The starting design is a 114-residue nanobody modelled against small ribosomal subunit protein uS19.

Target sequence: MPRSIKKGPFVDNHLIKKVEKAVAGNDKRPIKTWSRRSMIVPEMVGLTIAVHNGRLHVPVYVTENMVGYKLGEFAATRTFRGHSGDRKAKGAEESKASE

Starting nanobody: QVQLVESGGGLVQVGGSLRLSCVVSGSISRLYIIGWYRQAPGKRREMVADIFPTGKTNYAGSVKGRFTISRDNAKKTSYLQMNNVKPEDTGVYYCRLFSFYVYWGQGTQVTVSS

Folding the sequences together gives this model.
Amino acid sequence: MPRSIKKGPFVDNHLIKKVEKAVAGNDKRPIKTWSRRSMIVPEMVGLTIAVHNGRLHVPVYVTENMVGYKLGEFAATRTFRGHSGDRKAKGAEESKASE
Amino acid sequence: QVQLVESGGGLVQVGGSLRLSCVVSGSISRLYIIGWYRQAPGKRREMVADIFPTGKTNYAGSVKGRFTISRDNAKKTSYLQMNNVKPEDTGVYYCRLFSFYVYWGQGTQVTVSS
Repeated sequence: MPRSIKKGPFVDNHLIKKVEKAVAGNDKRPIKTWSRRSMIVPEMVGLTIAVHNGRLHVPVYVTENMVGYKLGEFAATRTFRGHSGDRKAKGAEESKASE
Repeated sequence: QVQLVESGGGLVQVGGSLRLSCVVSGSISRLYIIGWYRQAPGKRREMVADIFPTGKTNYAGSVKGRFTISRDNAKKTSYLQMNNVKPEDTGVYYCRLFSFYVYWGQGTQVTVSS
């Protein structure tokens, strides 16, 4: 049987566990996390993930178009002195995120 | 244990058609993106197409209008219909499942001949 490579997107283990529990229990309550660096994966679609921005947890309702971005990209920091126009091009870079 | 098995590769003439299949086995929810990637000799593996559980599709610009991805969630199978194939479509085609983890199949060779 061919061996599948399990290298995947980065998702913090504690967040994986919370999402798995919420999906298994059909629990729609917001999931709090500090993991701004975790990639949005298909299992998260339809959930609300409250992502910490340095001051508070910003609720992010996850949609299909968000898959492949990092959670922190949707929870702006409260300081707007920096890169207000910083955004990620979505096109072929979804395939890059799936390596 | 999740496994992906590709089939349908082979030799096809320029302008011809070929249909690839990828069967997903193992215990996994259907909340995954499944897609096809390809690798020509000496090149990096590149995205060809993928499809969401809802049926939303994405295509590489080089194959749009010629290739069609579909999925049958009941059969846990993804299909890549390759029409009007070109020499640059030659390569090893890999099925990819994207979830908390990424799973790859072993690949199936597609060779486009003139």

Numbering runs sequentially along each chain, not by an antibody scheme. All structures and effects on binding are computed from modelled interfaces rather than measured.

In the binder's CDR3, F98 lies against target P9, M39, V41, P42 and V67. F100 meets target V11, I16, V19, E20, V41 and E43, with a backbone hydrogen bond to the last. V102 and Y103 rest on target G8 and S4 respectively, and R96 hydrogen-bonds to target S98. In CDR1, L31 touches target E43 and I33 touches target P42. In CDR2, F52 covers target E64 and V67, while T54 and K56 hydrogen-bond to target E64 and N65 respectively.

## Design 1

With I33L + F52D, binding is expected to fall sharply relative to the start, and the nanobody cannot be reliably placed. Aspartate puts a negative charge where the F52 ring meets target E64 and V67, so repulsion is plausible, though reshaping the contact with target P42 may also matter.

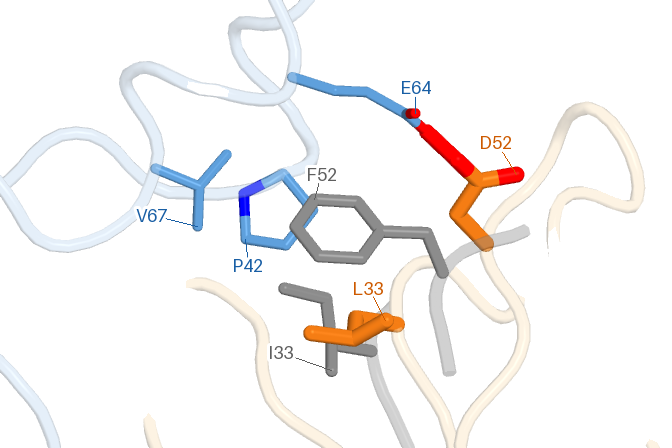
I33L + F52D near target P42, E64 and V67, with old side chains gray, new ones orange and target residues blue. The close-ups each come from a single predicted structure, whose polar contacts are dashed; some don't hold up in repeat predictions, and the text doesn't count them.

## Design 2

Introduce Y32F + Y101K and the prediction is a steep decline in binding. Both tyrosines are peripheral: Y32 grazes target P42, and Y101 grazes target K6, P9 and I16. Such light contacts do not explain why the variant has no dependable pose.

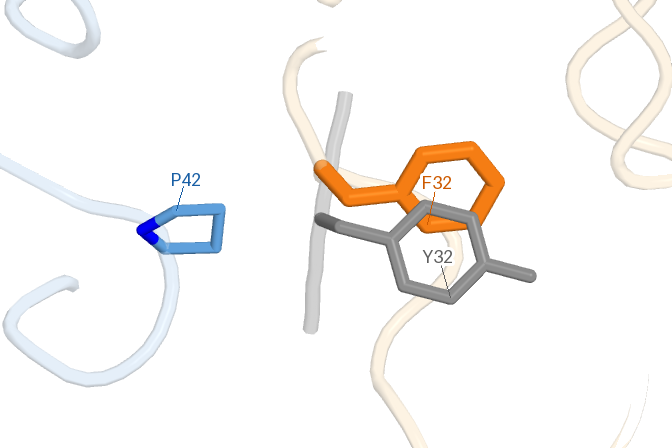
Y32F beside target P42.

## Design 3

For F100Y + Y101F, predicted affinity drops heavily. The pair adds a hydroxyl to the ring among target I16, V19 and V41 and removes one from its peripheral neighbour. Placement becomes uncertain, perhaps because burying a polar group there is costly.

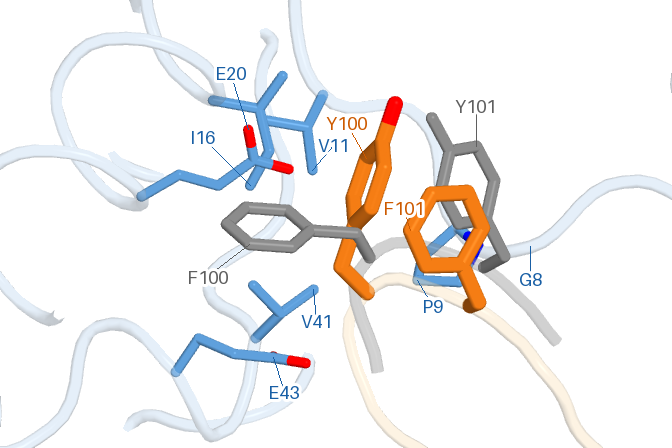
F100Y + Y101F with target P9, V11, I16, E20, V41 and E43.

## Design 4

Compared with the running best, N58L + F98Y shows a large loss of predicted affinity. Binder N58 has no lasting target contact, whereas F98 sits among nonpolar target P9, M39 and V41. A hydroxyl may suit that patch poorly, but no reliable pose emerges to confirm it.

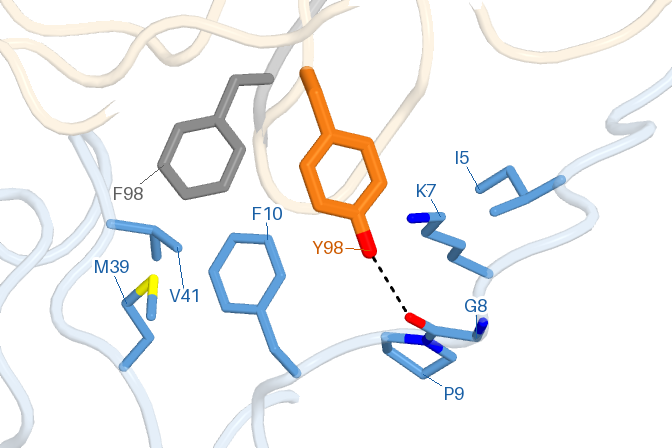
F98Y with target residues including P9, M39 and V41.

## Design 5

Once K56D + S99R is in place, binding is expected to decrease greatly, and the complex is unresolved. Aspartate may be too short to keep lysine's hydrogen bond to target N65. Arginine could crowd target V41, P42 and E43, which the small serine only brushes.

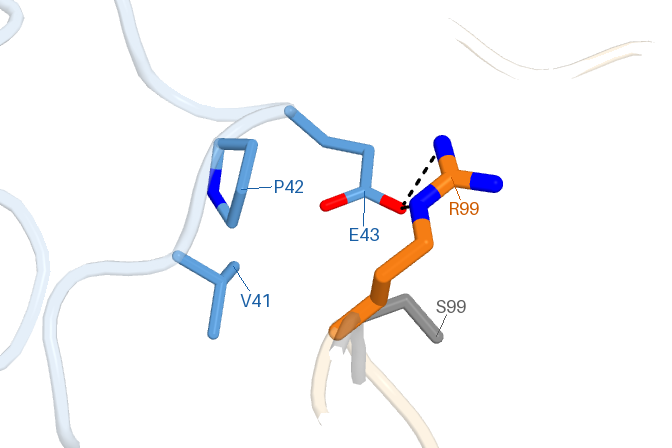
S99R beside target V41, P42 and E43.

## Design 6

Introducing T54R + V102T brings a decline in predicted binding. R54 still touches target E64 but lacks threonine's hydrogen bond. T102 gives up valine's contact with target G8 and only skims target P9. The nanobody shifts, and K56 loses its bond to target N65. Any of these losses could contribute.

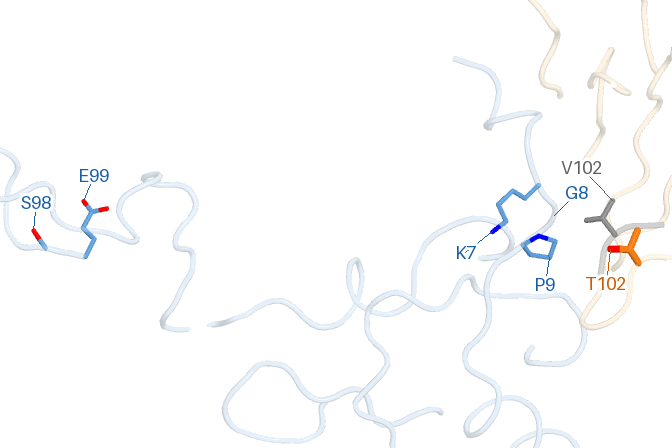
V102T near target K7, G8 and P9.

## Design 7

For V102F + Y103R, computed affinity falls steeply, with no trustworthy placement. The original residues lie against target G8 and S4. A bulky ring may not fit there, and arginine brings positive charge toward the target's already basic N-terminal stretch.

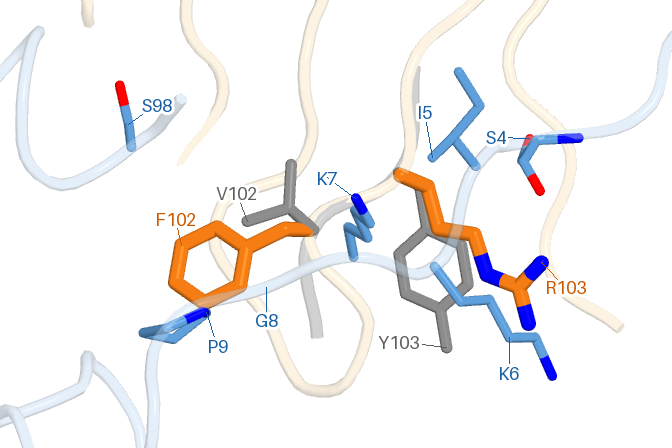
V102F + Y103R laid onto the earlier pose, with target S4 through P9.

## Design 8

Against the running best, K56R + F98W shows a major loss of modelled affinity and no settled pose. Arginine keeps the charge and could in principle still bond to target N65. The likelier difficulty is tryptophan's bulk in the F98 site around target M39 and V41, though the pair does not isolate it.

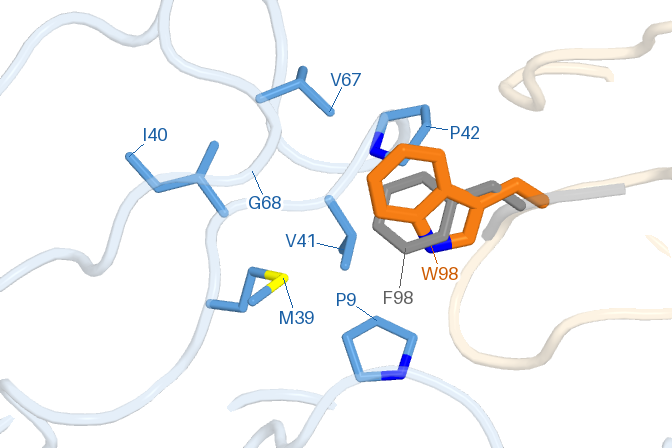
F98W among target P9, M39, V41, P42 and V67.

## Design 9

With L31T + F52D, binding is expected to weaken greatly, and the pose is uncertain. Threonine shortens the side chain resting on target E43, and aspartate again replaces the ring beside target E64. Both F52D designs fare badly, which fits charge repulsion without proving it.

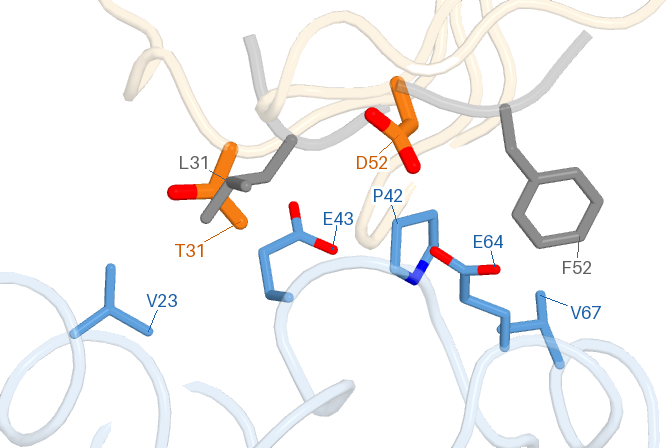
L31T + F52D with target V23, P42, E43, E64 and V67.

## Design 10

Introduce R96T + Y103S and predicted binding drops far below the running best. The shorter side chains probably cannot keep arginine's hydrogen bond to target S98 or tyrosine's contact with target S4, although the new complex is too uncertain to tell.

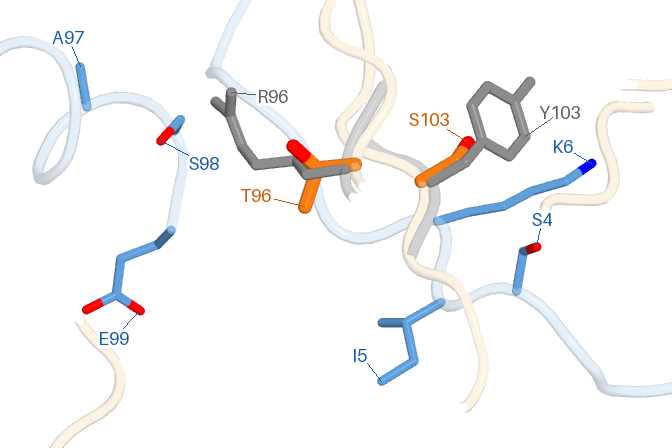
R96T + Y103S laid onto the earlier pose, near target S4, I5 and S98.

## Design 11

For T54S + V102I, predicted affinity improves. S54 keeps the hydrogen bond to target E64 while shedding threonine's packing there. I102 holds target G8 and also reaches target P9, though F100 loses touch with target V11. Isoleucine's extra carbon may fill the space better, but neither substitution is tested alone. Both carry forward into the new running best.

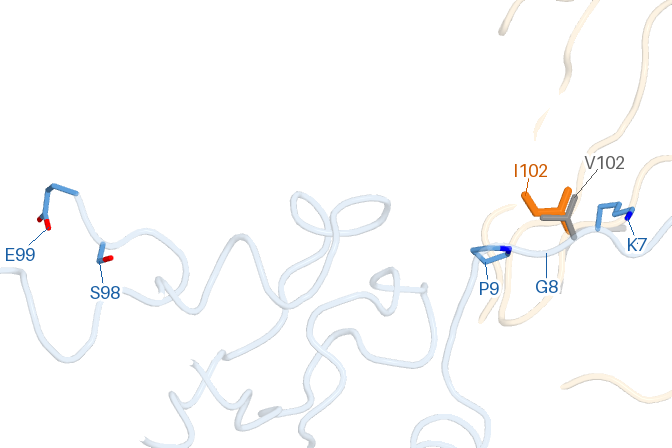
V102I near target K7, G8 and P9.

## Design 12

Compared with the running best, R30S + K56R shows a gain in predicted affinity. K56 lies against target E64 and hydrogen-bonds to target N65; R56 keeps that bond and forms a salt bridge with target E64. This is the likelier source of the gain, since binder position 30 has no stable contact before or after. Both substitutions carry forward.

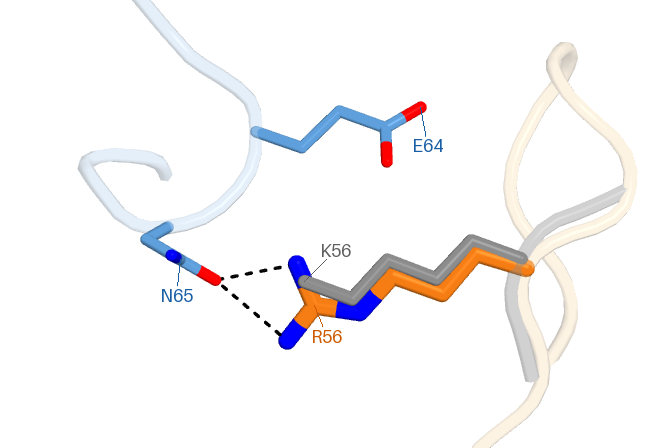
K56R beside target E64 and N65.

## Design 13

Once I33P + I102F is added, binding is expected to decrease sharply. The nanobody adopts a different pose, with position 33 touching target V67 instead of target P42, and F102 losing isoleucine's hold on target G8 and P9. Proline may distort CDR1, or the ring may be too large.

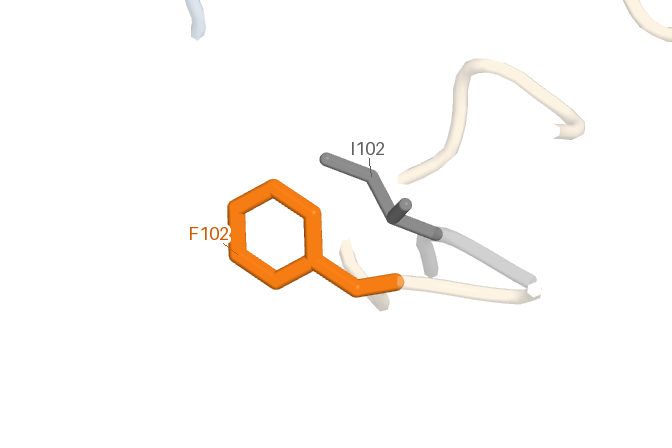
I102F with the old binder laid onto the new pose, and no target residue close enough to draw.

## Design 14

Introducing I33R + F52W gives a large decline in modelled binding and no credible placement. A long, charged side chain replaces the isoleucine on target P42, and a larger ring replaces the one against target E64. Crowding or buried charge could be responsible.

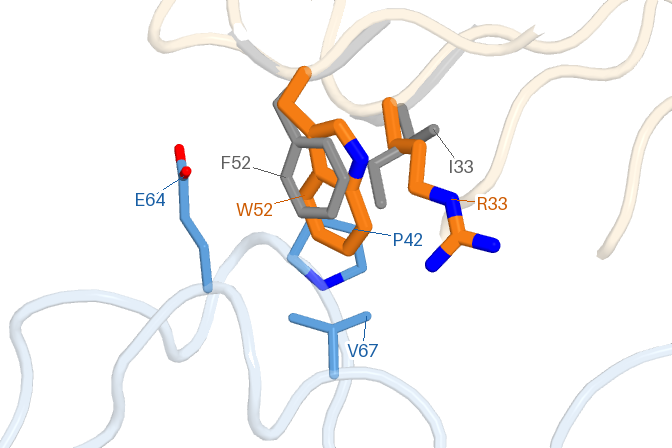
I33R + F52W laid onto the earlier pose, with target P42, E64 and V67.

## Design 15

For S99F + Y103S, predicted affinity declines severely, and the pose is unresolved. In the running best, S99 hydrogen-bonds to target E43, while Y103 only brushes target R3 and I5. Trading that bonding serine for a bulky ring seems the greater cost.

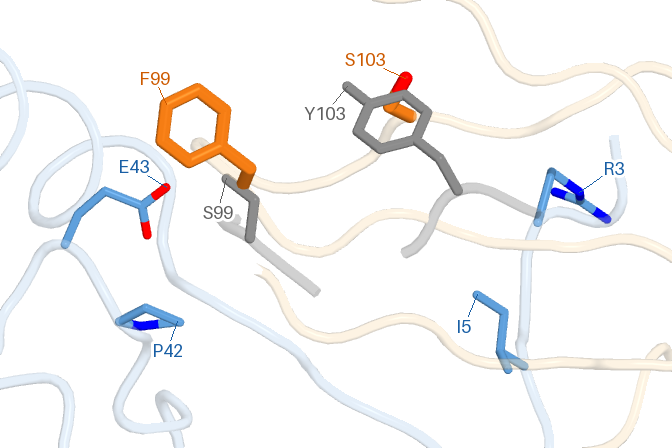
S99F + Y103S with target R3, I5, P42 and E43.

## Design 16

Relative to the running best, Y32L + F98Y shows a large loss of computed affinity. Y98 keeps target P9 and M39 but loses target V41, P42 and V67, and L32 drops a faint contact with target P42. As the nanobody shifts, L31 trades target V23 and E43 for P42 and E64, I33 gains target V41, and F52 leaves target E64. This again suggests that a hydroxyl at binder position 98 fits poorly.

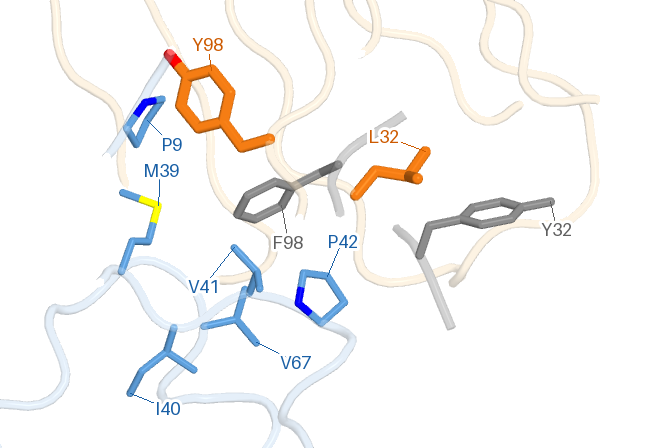
Y32L + F98Y with target P9, M39, V41, P42 and V67.

## Design 17

With Y32P + Y101R, binding is expected to fall greatly, and no reliable complex emerges. The tyrosines' glancing contacts, Y32 with target P42 and Y101 with target P9 and I16, explain little. They may instead support the binder's loop shapes.

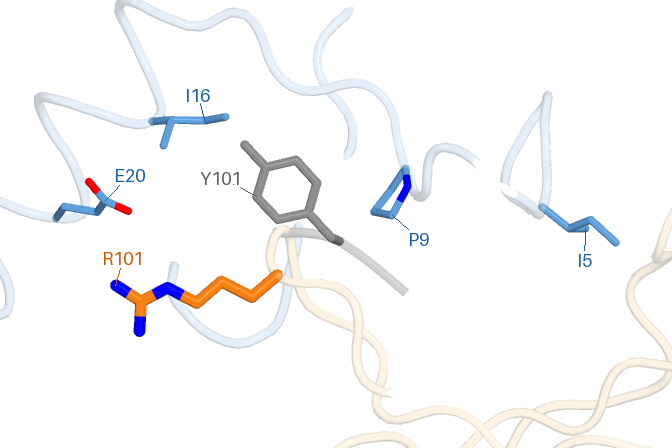
Y101R near target I5, P9, I16 and E20.

## Design 18

Introduce F98V + F100K and the prediction is much weaker binding, with no clear pose. Valine probably cannot span the surface from target P9 to V67, and lysine brings charge to nonpolar target I16, V19 and V41.

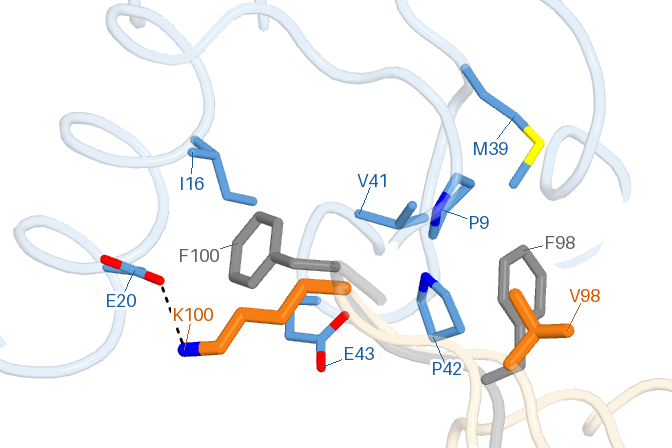
F98V + F100K with target P9, I16, E20, M39 and V41.

## The overall best

Design 12, carrying R30S + T54S + K56R + V102I, is predicted to bind far better than the start, with moderate confidence in its interface.

Final nanobody: QVQLVESGGGLVQVGGSLRLSCVVSGSISSLYIIGWYRQAPGKRREMVADIFPSGRTNYAGSVKGRFTISRDNAKKTSYLQMNNVKPEDTGVYYCRLFSFYIYWGQGTQVTVSS

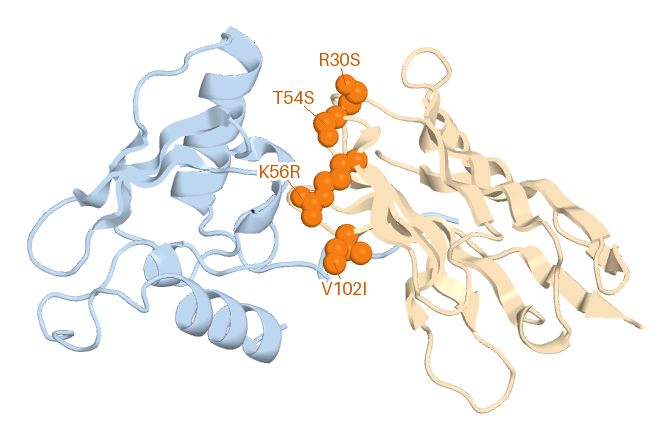
The whole final complex, with the target pale blue, the binder pale orange and side chains that differ from the start as orange spheres.

## What this target wants

The predictions favor phenylalanines at binder positions 98 and 100, covering the largely nonpolar target surface that includes P9, I16, V19, M39, V41 and P42. Around them, they favor aliphatic side chains: L31 against target V23 and E43, I33 on target P42, and I102 on target G8 and P9. At the acidic edge, the preferred arrangement has S99 hydrogen-bonding to target E43, S54 bonding to target E64 with F52 alongside, and R56 engaging both target E64 and N65.

Because every substitution is paired with another, preferences at single positions remain inferences. With that limit, the predictions argue against polarity or size changes at binder positions 98 and 100, aspartate at 52 or 56, bulky residues at 99 or 102, and proline in CDR1. They also favor keeping Y32, Y101 and Y103, despite their light contact with the target.